# Mutational analysis of a minibinder against RtxC

The target was the protein-lysine myristoyltransferase RtxC from Kingella kingae.

Target sequence: MDKFSELGSIAWLWTNSELHQNWPLSLFSTNVIPAIETQQYVLLVRDGMPIAYCSWARLNLETEVKYINDVTSLKLEDWQSGDRYWFIDWIAPFGDSYLLTKHMRKLFSDGLFRAIRVDAGSPNGKISEFYGRNVDAKLAMQSFEQYQKELMNALSQQDNFIISTSK

Starting binder sequence: QSVKERLFNGGGMGGGNELVIKFPSKKQRRQALQQYLQILLSFARAAKDPEEKRELEEEADMILAYLEELLAEEAAQ

Co-folded model of the target and the binder:
């Protein structure tokens, strides 16, 4: 599938998302073009119709801090700045999100991913953690704890964090 | 853990402290909300369990209402 057909397929998914009327076209370009250029996306198709899409960036620590402070800040060169994976987009408007999850866990069976989560009642964000189907849960926890320590150290110079002490 | 955390984490949460991020501005918070809402709505569409679906839809509705307020404020400036 050529680049323009891929863009059209992803735009189809966006037009079928309830968020569509409030999004500028520039946001679509900012998030999707780098995913296509780096080939860091999955597009699922059923019977010729796009049904699900996700993308990820591979970040180093400096770029993780940049992304956490502003989810629109990543440039093309940032998407391959390191080896720490972050989901950027995740769109499955027809009920296929679990199919996409199953696909990604198999594709990245040894991988560790993160994503930004935001609750409606909080002025703050959180980090969600994901790992592939073959990852040992204890080793994943150790890795995510180390990543959190590194982020905490980097963010402390900016007053951009709070550590929750209860689970 | 919440149904949402189970769905997004894939294998569950490990033990430890949770890092909480302060967004530098309302604009950065609004942009992060829009990104997260795509994920939330995708899983709400997929949910088979009625209570799980209700929880996801309720959170999505709250975020959508707040997002409309933030966008209206930005447009008025």
């Amino acid at each position: 599938m050529d680049k323009f057909s891929e863009l059209g397929s992803i735009a189809w998914l966006w037009t079928n998302s309830e968020l569509h009327q409030n999004w500028p076209l520039s946001l679509f370009s900012t998030n999707v073009i780098p995913a296509i250029e780096t080939q860091q996306y999955v597009l699922l198709v059923r019977d010729g119709m796009p049904i699900a899409y996700c993308s990820w960036a591979r970040l180093n620590l400096e770029t993780e801090v940049k992304y956490i402070n502003d989810v629109t800040s990543l440039k093309l060169e940032d998407w391959q700045s390191g080896d720490r994976y972050w989901f950027i987009d995740w769109i499955a408007p027809f009920g296929d999100s679990y199919l996409l999850t199953k696909h990604m866990r198999k594709l990245f069976s040894d991988g560790l991913f993160r994503a930004i989560r935001v609750d409606a009642g909080s002025p703050n964000g959180k980090i969600s953690e994901f790992y592939g189907r073959n990852v040992d849960a204890k080793l994943a926890m150790q890795s995510f704890e180390q990543y959190q320590k590194e982020l905490m150290n980097a963010l402390s110079q900016q007053d951009n964090f709070i550590i929750s002490t209860s689970k | 853990q919440s149904v949402k955390e189970r769905l997004f984490n894939g294998g569950g949460m490990g033990g430890g402290n949770e890092l909480v991020i302060k967004f530098p501005s309302k604009k950065q918070r609004r942009q992060a909300l829009q990104q997260y809402l795509q994920i939330l709505l995708s899983f709400a569409r997929a949910a088979k369990d009625p209570e799980e679906k209700r929880e996801l839809e309720e959170e999505a509705d709250m975020i959508l209402a707040y997002l409309e307020e933030l966008l209206a404020e930005e447009a008025a400036q």

All structures and binding effects described here were predicted by computation, and none was measured in a laboratory.

1. The mutations P24K, Q38S and Y66D made the binder less likely to bind than the starting sequence, by the model. In helix 2, Q38 had rested against target L19, W23 and I91, whereas the shorter serine hydrogen-bonded to the backbone of target W90. Loop residue 24 moved from target N69 to N160, and D66 in helix 3 bonded to the backbone of target G121. Lost packing may have outweighed the new bonds, but no single mutation could be blamed.

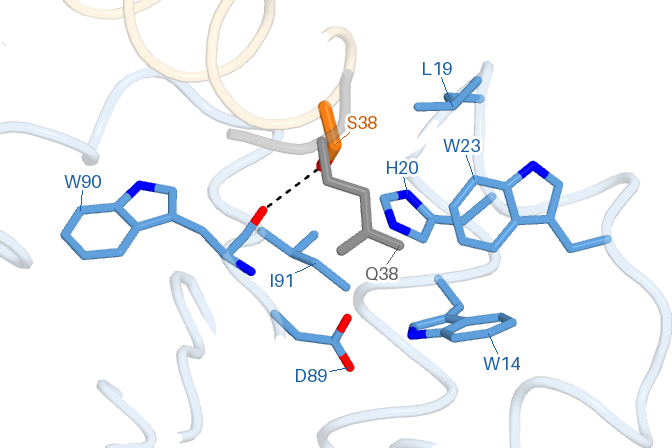
Q38S near target L19, W23, W90 and I91, with the old side chain in gray, the new one in orange and target residues in blue. These views use one predicted model apiece and draw its polar contacts as dashes; a bond that most other predictions lack is treated as absent in the text.

2. With R29W, A32V and Y36V, all in helix 2, predicted binding became far less likely. R29 had hydrogen-bonded to the backbone of target A120 and S122, and Y36 had lain against target R117 and V118. The mutant could not be placed reliably. Tryptophan probably could not reproduce the bonds of arginine, and valine lacks the reach of a tyrosine ring.

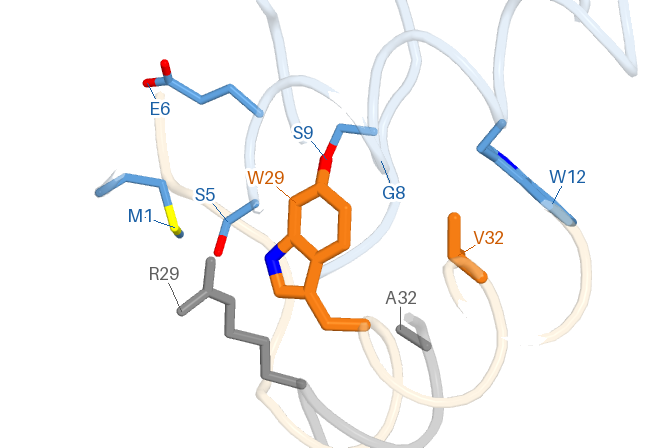
R29W and A32V with target S5, S9 and W12, the old binder overlaid on the new pose.

3. The mutant carrying K4S, N9R and G15Q was about as likely to bind as the parent sequence, by the model, and was not kept. It adopted a different pose. In helix 1, residue 4 exchanged a salt bridge with target D119 for contact with target S97, while residue 9 left the backbone of target E129 for target W23 and L27. Loop residue 15 had no steady contact in either form.

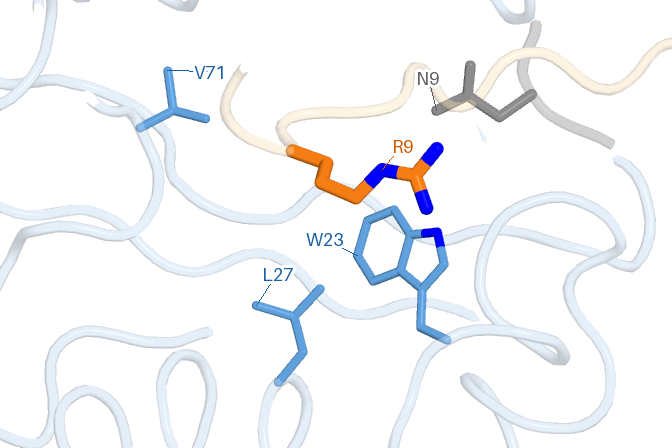
N9R with target W23, L27 and V71, the old binder overlaid on the new pose.

4. G14T, G15S and Q35K together lowered the modelled likelihood of binding. In helix 2, Q35 had hydrogen-bonded to target Y67 and the backbone of target I88. The mutant sat differently, with K35 lacking a steady partner and loop residue T14 touching target I162. Unlike glutamine, lysine is charged and cannot accept hydrogen bonds, which may have made it a poor substitute.

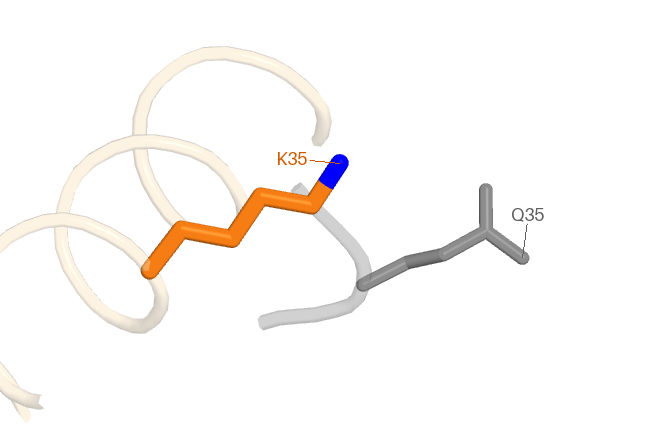
Q35K in an overlay on the new pose, with no target residue close enough to be drawn.

5. The model rated the G11S, Q31F, Q35L and A75E mutant less likely to bind. The pose shifted, and F31 in helix 2 spread across target W23, L27, V71 and T72, where glutamine had met only T72. However, L35 lost the glutamine's hydrogen bonds, and loop residue 11 lost its backbone bond to target Y131. Residue 75 stayed off the interface. The added nonpolar contact apparently did not compensate for the polar losses.

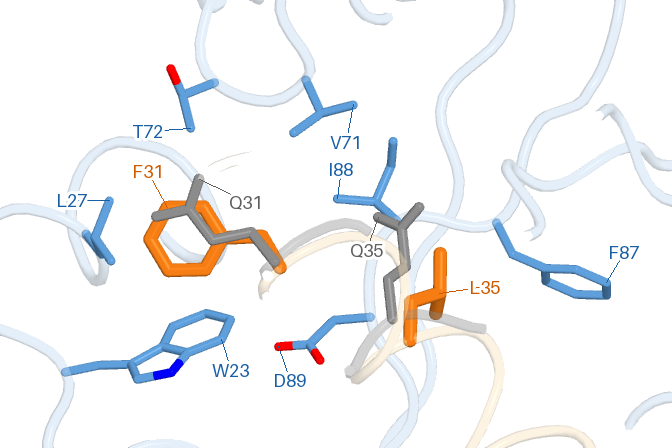
Q35L and Q31F with target W23, V71 and I88, the old binder overlaid on the new pose.

6. Combining K22D, L41E and F43L left the binder far less likely to bind, by the model, and without a dependable pose. Loop residue K22 had touched target I162. In helix 2, L41 had contacted target L19, and F43 had nestled against target W90, S97 and Y98. A charge beside leucine and the removal of a ring from aromatic surroundings were both plausible causes.

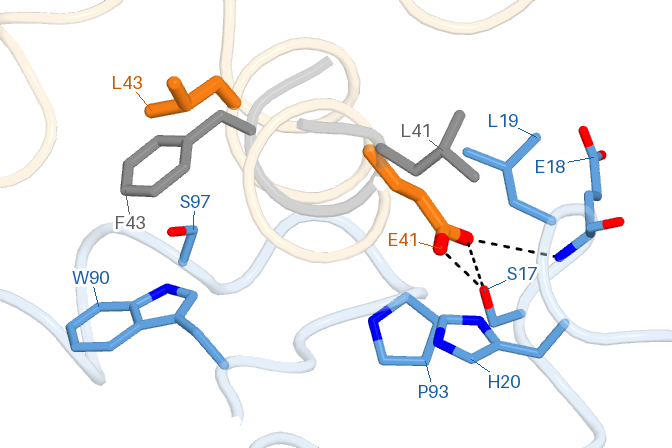
L41E and F43L near target L19, W90 and S97.

7. N17L, Q38S and R45K gave a mutant that was more likely to bind, by the model. The pose shifted, and L17 in the binder's strand added contact with target M152 and a backbone hydrogen bond to target Q148, while neighbouring G16 paired with the backbone of target S166. S38 bonded to the target W90 backbone, as in mutant 1, but now also to target D89. K45 gave up the arginine's salt bridge with target E18. Better seating of the strand and helix 2 may have outweighed that loss. This mutant became the parent sequence.

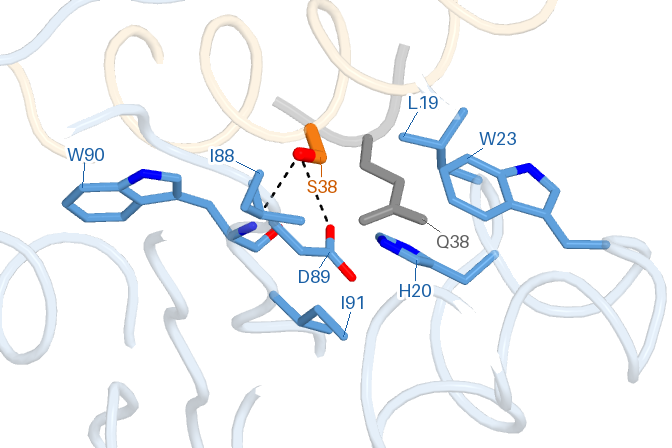
Q38S near target H20, D89 and W90.

8. Binding was predicted to be far less likely after V3A, L33I, I39F and F43L. V3 had made no steady contact, but in helix 2, L33 had touched target V118, I39 target F87 and W90, and F43 target W90 and F130. No trustworthy pose emerged. Enlarging one residue against target W90 while shrinking another may have spoiled a close hydrophobic fit.

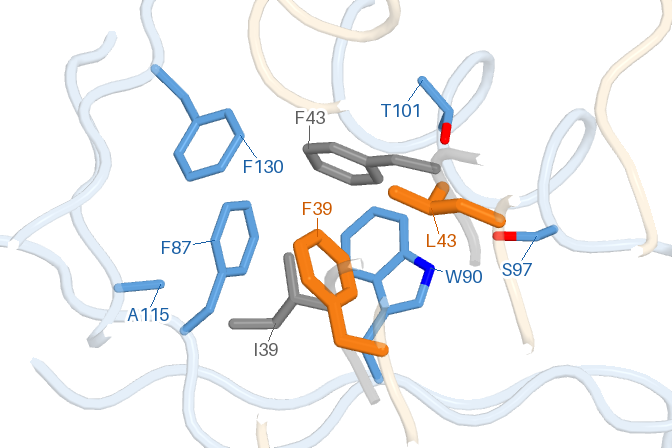
I39F and F43L near target F87, W90 and F130.

9. The helix 2 mutations Q31T, L37Y and A46S sharply reduced the computed likelihood of binding. In the parent sequence, Q31 had met target T72, L37 target L19, and A46 target S97, Y98 and T101. The mutant's placement was uncertain, so its contacts offered no explanation. Tyrosine may have been too bulky at position 37, or serine too polar at position 46.

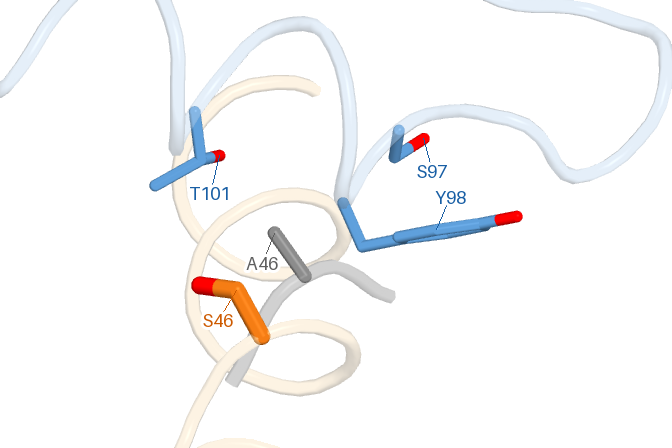
A46S near target S97, Y98 and T101.

10. A mutant with N9L, E18W, V20Y and A32K was far less likely to bind, according to the model, and had no well-defined pose. Strand residues E18 and V20 had paired with the backbone of target S164 and I162, respectively, and E18 had formed a salt bridge with target K126. Two large aromatic side chains may have disrupted this arrangement. Lysine may also have crowded the site where A32 had touched target V71.

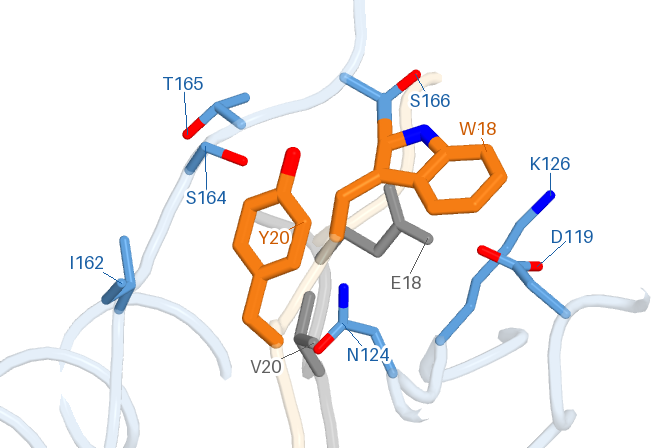
E18W and V20Y with target K126, I162 and S164, the old binder overlaid on the new pose.

11. Q28I, Q31H and L41I, all in helix 2, left the predicted likelihood of binding essentially unchanged. I28 settled against target D70, H31 reached target L27 as well as T72, and residue 41 still only grazed target L19. Helix 1 gained a salt bridge from E5 to target R105, while the strand lost backbone bonds to target I162 and S164. These changes may have cancelled out, and the parent sequence was retained.

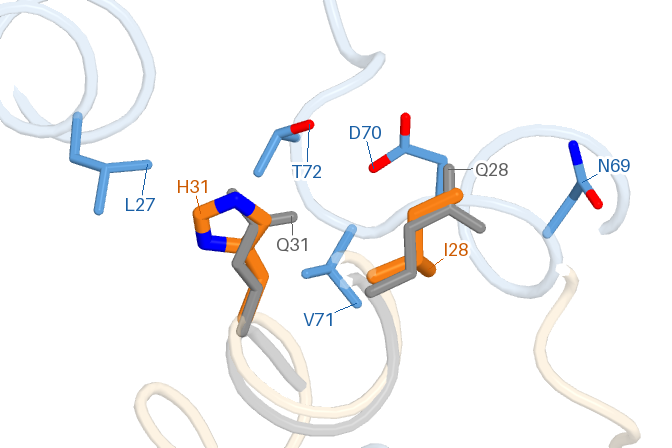
Q31H and Q28I near target L27, D70 and T72.

12. F23H, Y36E and F43I made binding far less likely in the model. Loop residue F23 had rested on target V118, N124 and G125, while in helix 2 Y36 had met target R117 and F43 target W90 and F130. The loss of these large nonpolar surfaces was a probable cause. As with the earlier mutants altered at position 36 or 43, no reliable complex was obtained.

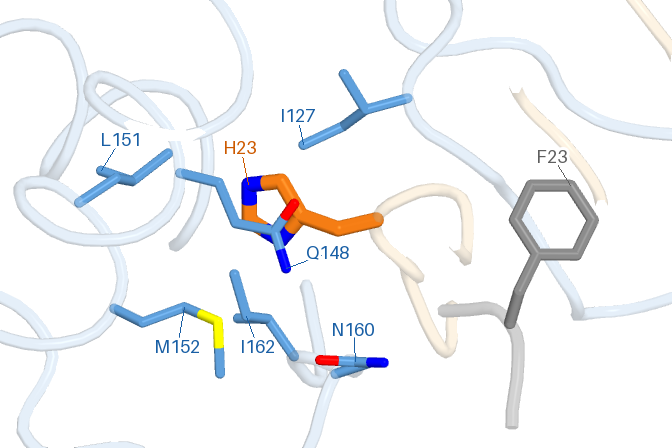
F23H with target I127, L151 and I162, the old binder overlaid on the new pose.

13. With G15P, P24K and Q31H, the binder was far less likely to bind, by the model. Loop residue K24 gained hydrogen bonds to the backbone of target D159 and N160, and H31 added contact with target V71. However, the pose shifted, and G16 and L17 lost their bonds to target S166 and Q148. Proline may have restricted the flexible loop leading into the strand, although its effect was not isolated.

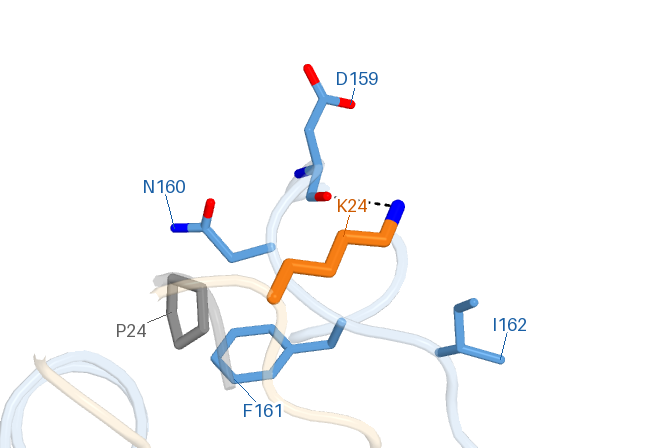
P24K with target D159, N160 and I162, the old binder overlaid on the new pose.

14. The combination of P24K, L33I, L41I and Y66D raised the modelled likelihood of binding and became the parent sequence. In helix 3, D66 replaced the tyrosine's contacts along target A120 to S122 with a hydrogen bond to the target G121 backbone. I33 stayed on target V118, which binder Y36 now also reached, while K24 and I41 only brushed the target. These small differences did not clearly explain the gain. All the mutations of mutant 1 were now present, suggesting that their effect depended on the surrounding sequence.

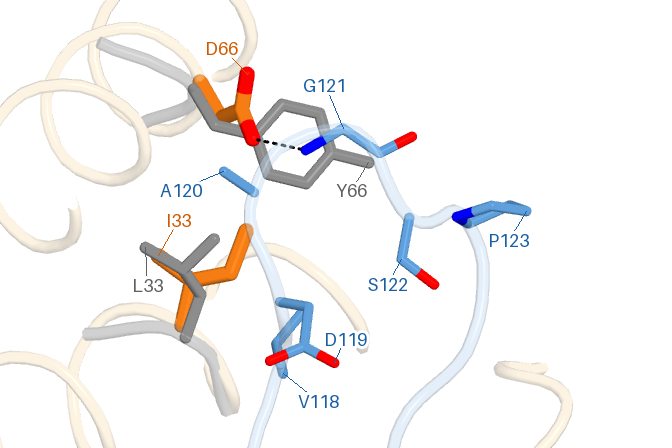
Y66D and L33I near target V118, A120 and G121.

15. Adding K4V, L17K and M62A made the binder more likely to bind, by the model. In helix 1, V4 met target F130 where lysine had had no steady partner, and E5 gained contacts with target S128 and E129. K17 kept the strand's backbone bond to target Q148 but lost the leucine's packing, and A62 in helix 3 scarcely reached target A120. Closer engagement of helix 1 may have outweighed these losses. The mutant was carried forward as the parent sequence.

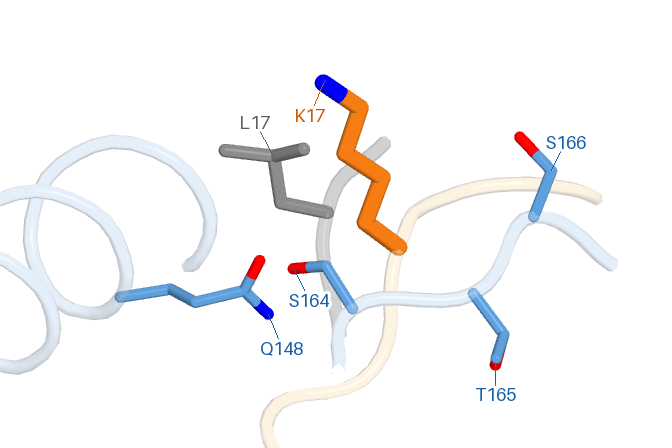
L17K with target Q148 and T165, the old binder overlaid on the new pose.

16. K17L, Q28I and I63L produced no appreciable change in predicted binding and were not adopted. The backbone bond of residue 17 moved from target Q148 to E145. I28 traded a hydrogen bond to target N69 for packing against target N69, N160 and F161, and L63 in helix 3 reached target V118 as well as A120. The extra packing seemed only to balance the polar contacts it displaced, including the salt bridge from E5 to target R117.

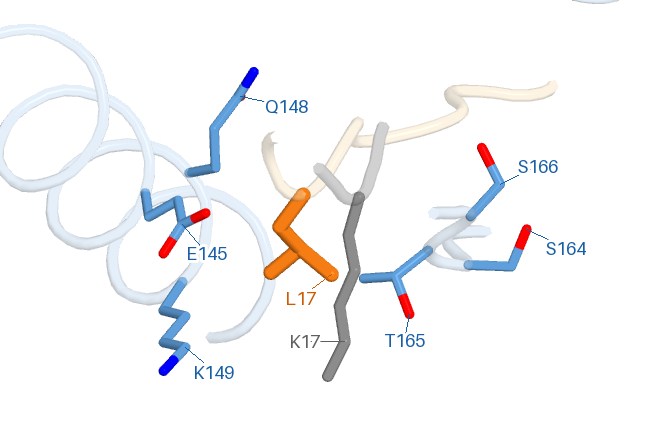
K17L near target E145, Q148, K149 and T165.

17. The Q1E, K17N, K24P and K45E mutant was less likely to bind than the parent sequence, by the model. E1 and N17 gained hydrogen bonds to target S166 and T165, respectively, P24 rested on target N69, and E45 left target P93 to bond with target D96 and S97. These local gains did not explain the decline. A possible cause lay in helix 1, where F8 lost contact with target W90 and T101.

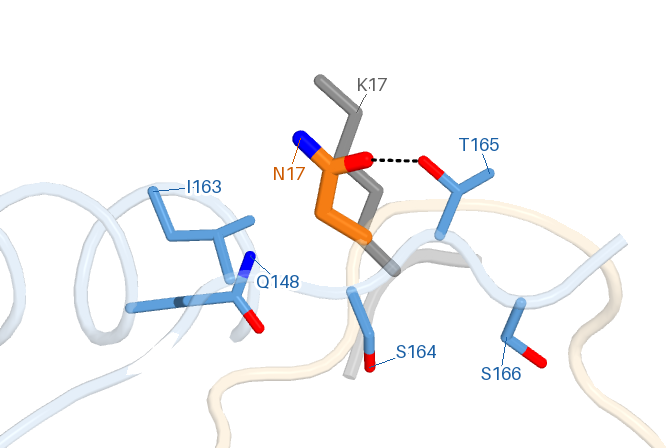
K17N near target Q148, I163 and T165.

18. After E5V, Q31F, Q34I and K45R, the computed likelihood of binding fell steeply. In helix 2, F31 and I34 broadened the contact around target W23, while R45 made only glancing contact. V5 lost the glutamate's salt bridge with target R117 and its bond to the target E129 backbone, and F8 came away from target F87 and W90. Loosening of helix 1 was a likely cause, and as in mutant 5, wider packing by F31 did not rescue the combination.

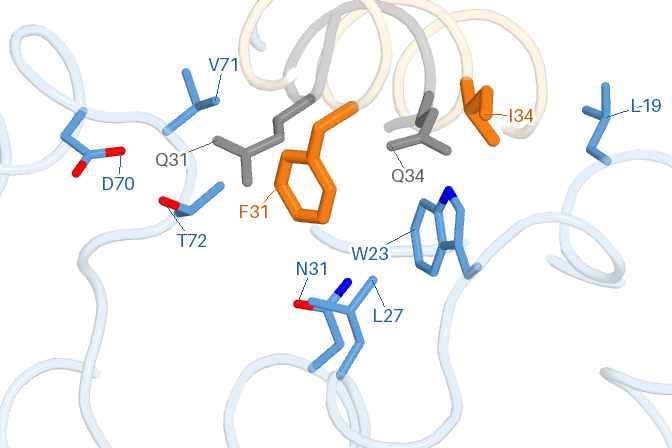
Q31F and Q34I near target L19, W23, L27 and V71.

19. The model found the M13V, Q35Y and I63L mutant about as likely to bind as the parent sequence, which was retained. Loop residue 13 moved from target Y131 and M141 to F130, and L63 again reached target V118. Y35 exchanged a hydrogen bond with target Y67 for one with target N31 and added contact with target W23 and D89. Keeping a hydrogen bond, which K35 and L35 had not done, may explain why tyrosine was tolerated.

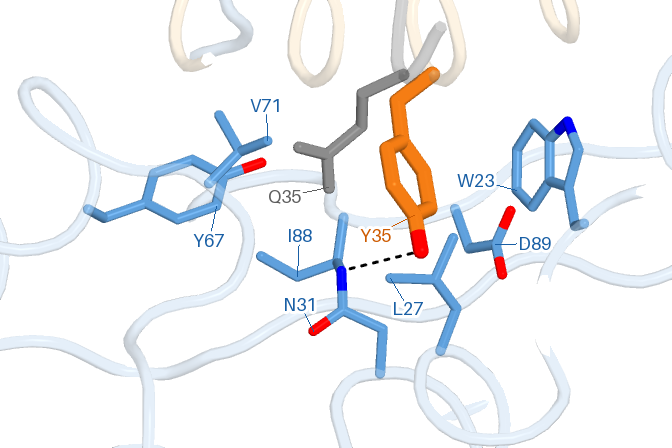
Q35Y near target W23, N31, Y67 and D89.

Mutant 15 was the best design overall and was far more likely to bind than the starting sequence, by the model. It differed from the start by K4V, N17K, P24K, L33I, Q38S, L41I, R45K, M62A and Y66D, and its interface was predicted with confidence.

Final binder sequence: QSVVERLFNGGGMGGGKELVIKFKSKKQRRQAIQQYLSILISFAKAAKDPEEKRELEEEADAILADLEELLAEEAAQ

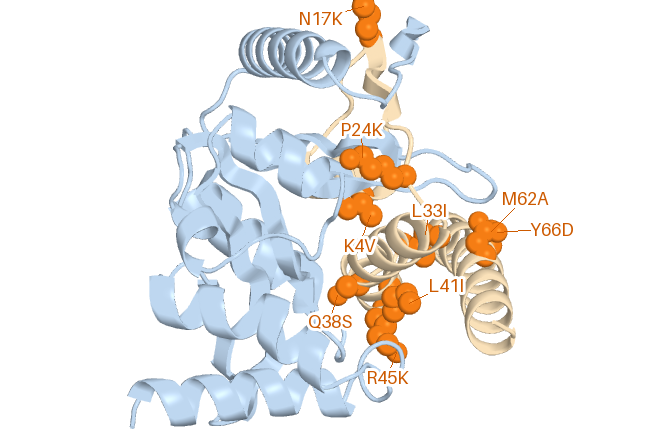
The final complex, with the target in pale blue, the binder in pale orange and side chains that differ from the start as orange spheres.

Because mutations were always made in groups, the preferences at individual positions remained inferences. The predictions favored a largely hydrophobic face on helix 2, with I39 and F43 against target W90, L37 and I41 against target L19, a small A46 beside target S97 and Y98, and I33 and Y36 joining loop residue F23 around target V118. Along this helix they also favored neutral hydrogen-bonding side chains, with Q35 directed at target Y67 and serines 38 and 42 at the backbone of target W90 and A92. In helix 1, the preferred design placed nonpolar V4 and F8 on target F130 and acidic E5 beside target R117. Its strand combined backbone bonds to target G125 and Q148, nonpolar packing by L19 and I21, and salt bridges from E18 to target R117 and K126.

The predictions disfavored combinations that replaced binder F23, R29, Y36 or F43, enlarged A32, L37 or I39, put bulky aromatics at strand positions 18 and 20, introduced proline at position 15, or removed the charge of E5. Extra packing at positions 28, 31 and 63 brought no predicted benefit in the combinations tested. Overall, the model favored keeping helix 1, the strand and helix 2 seated together over adding contacts at any one site.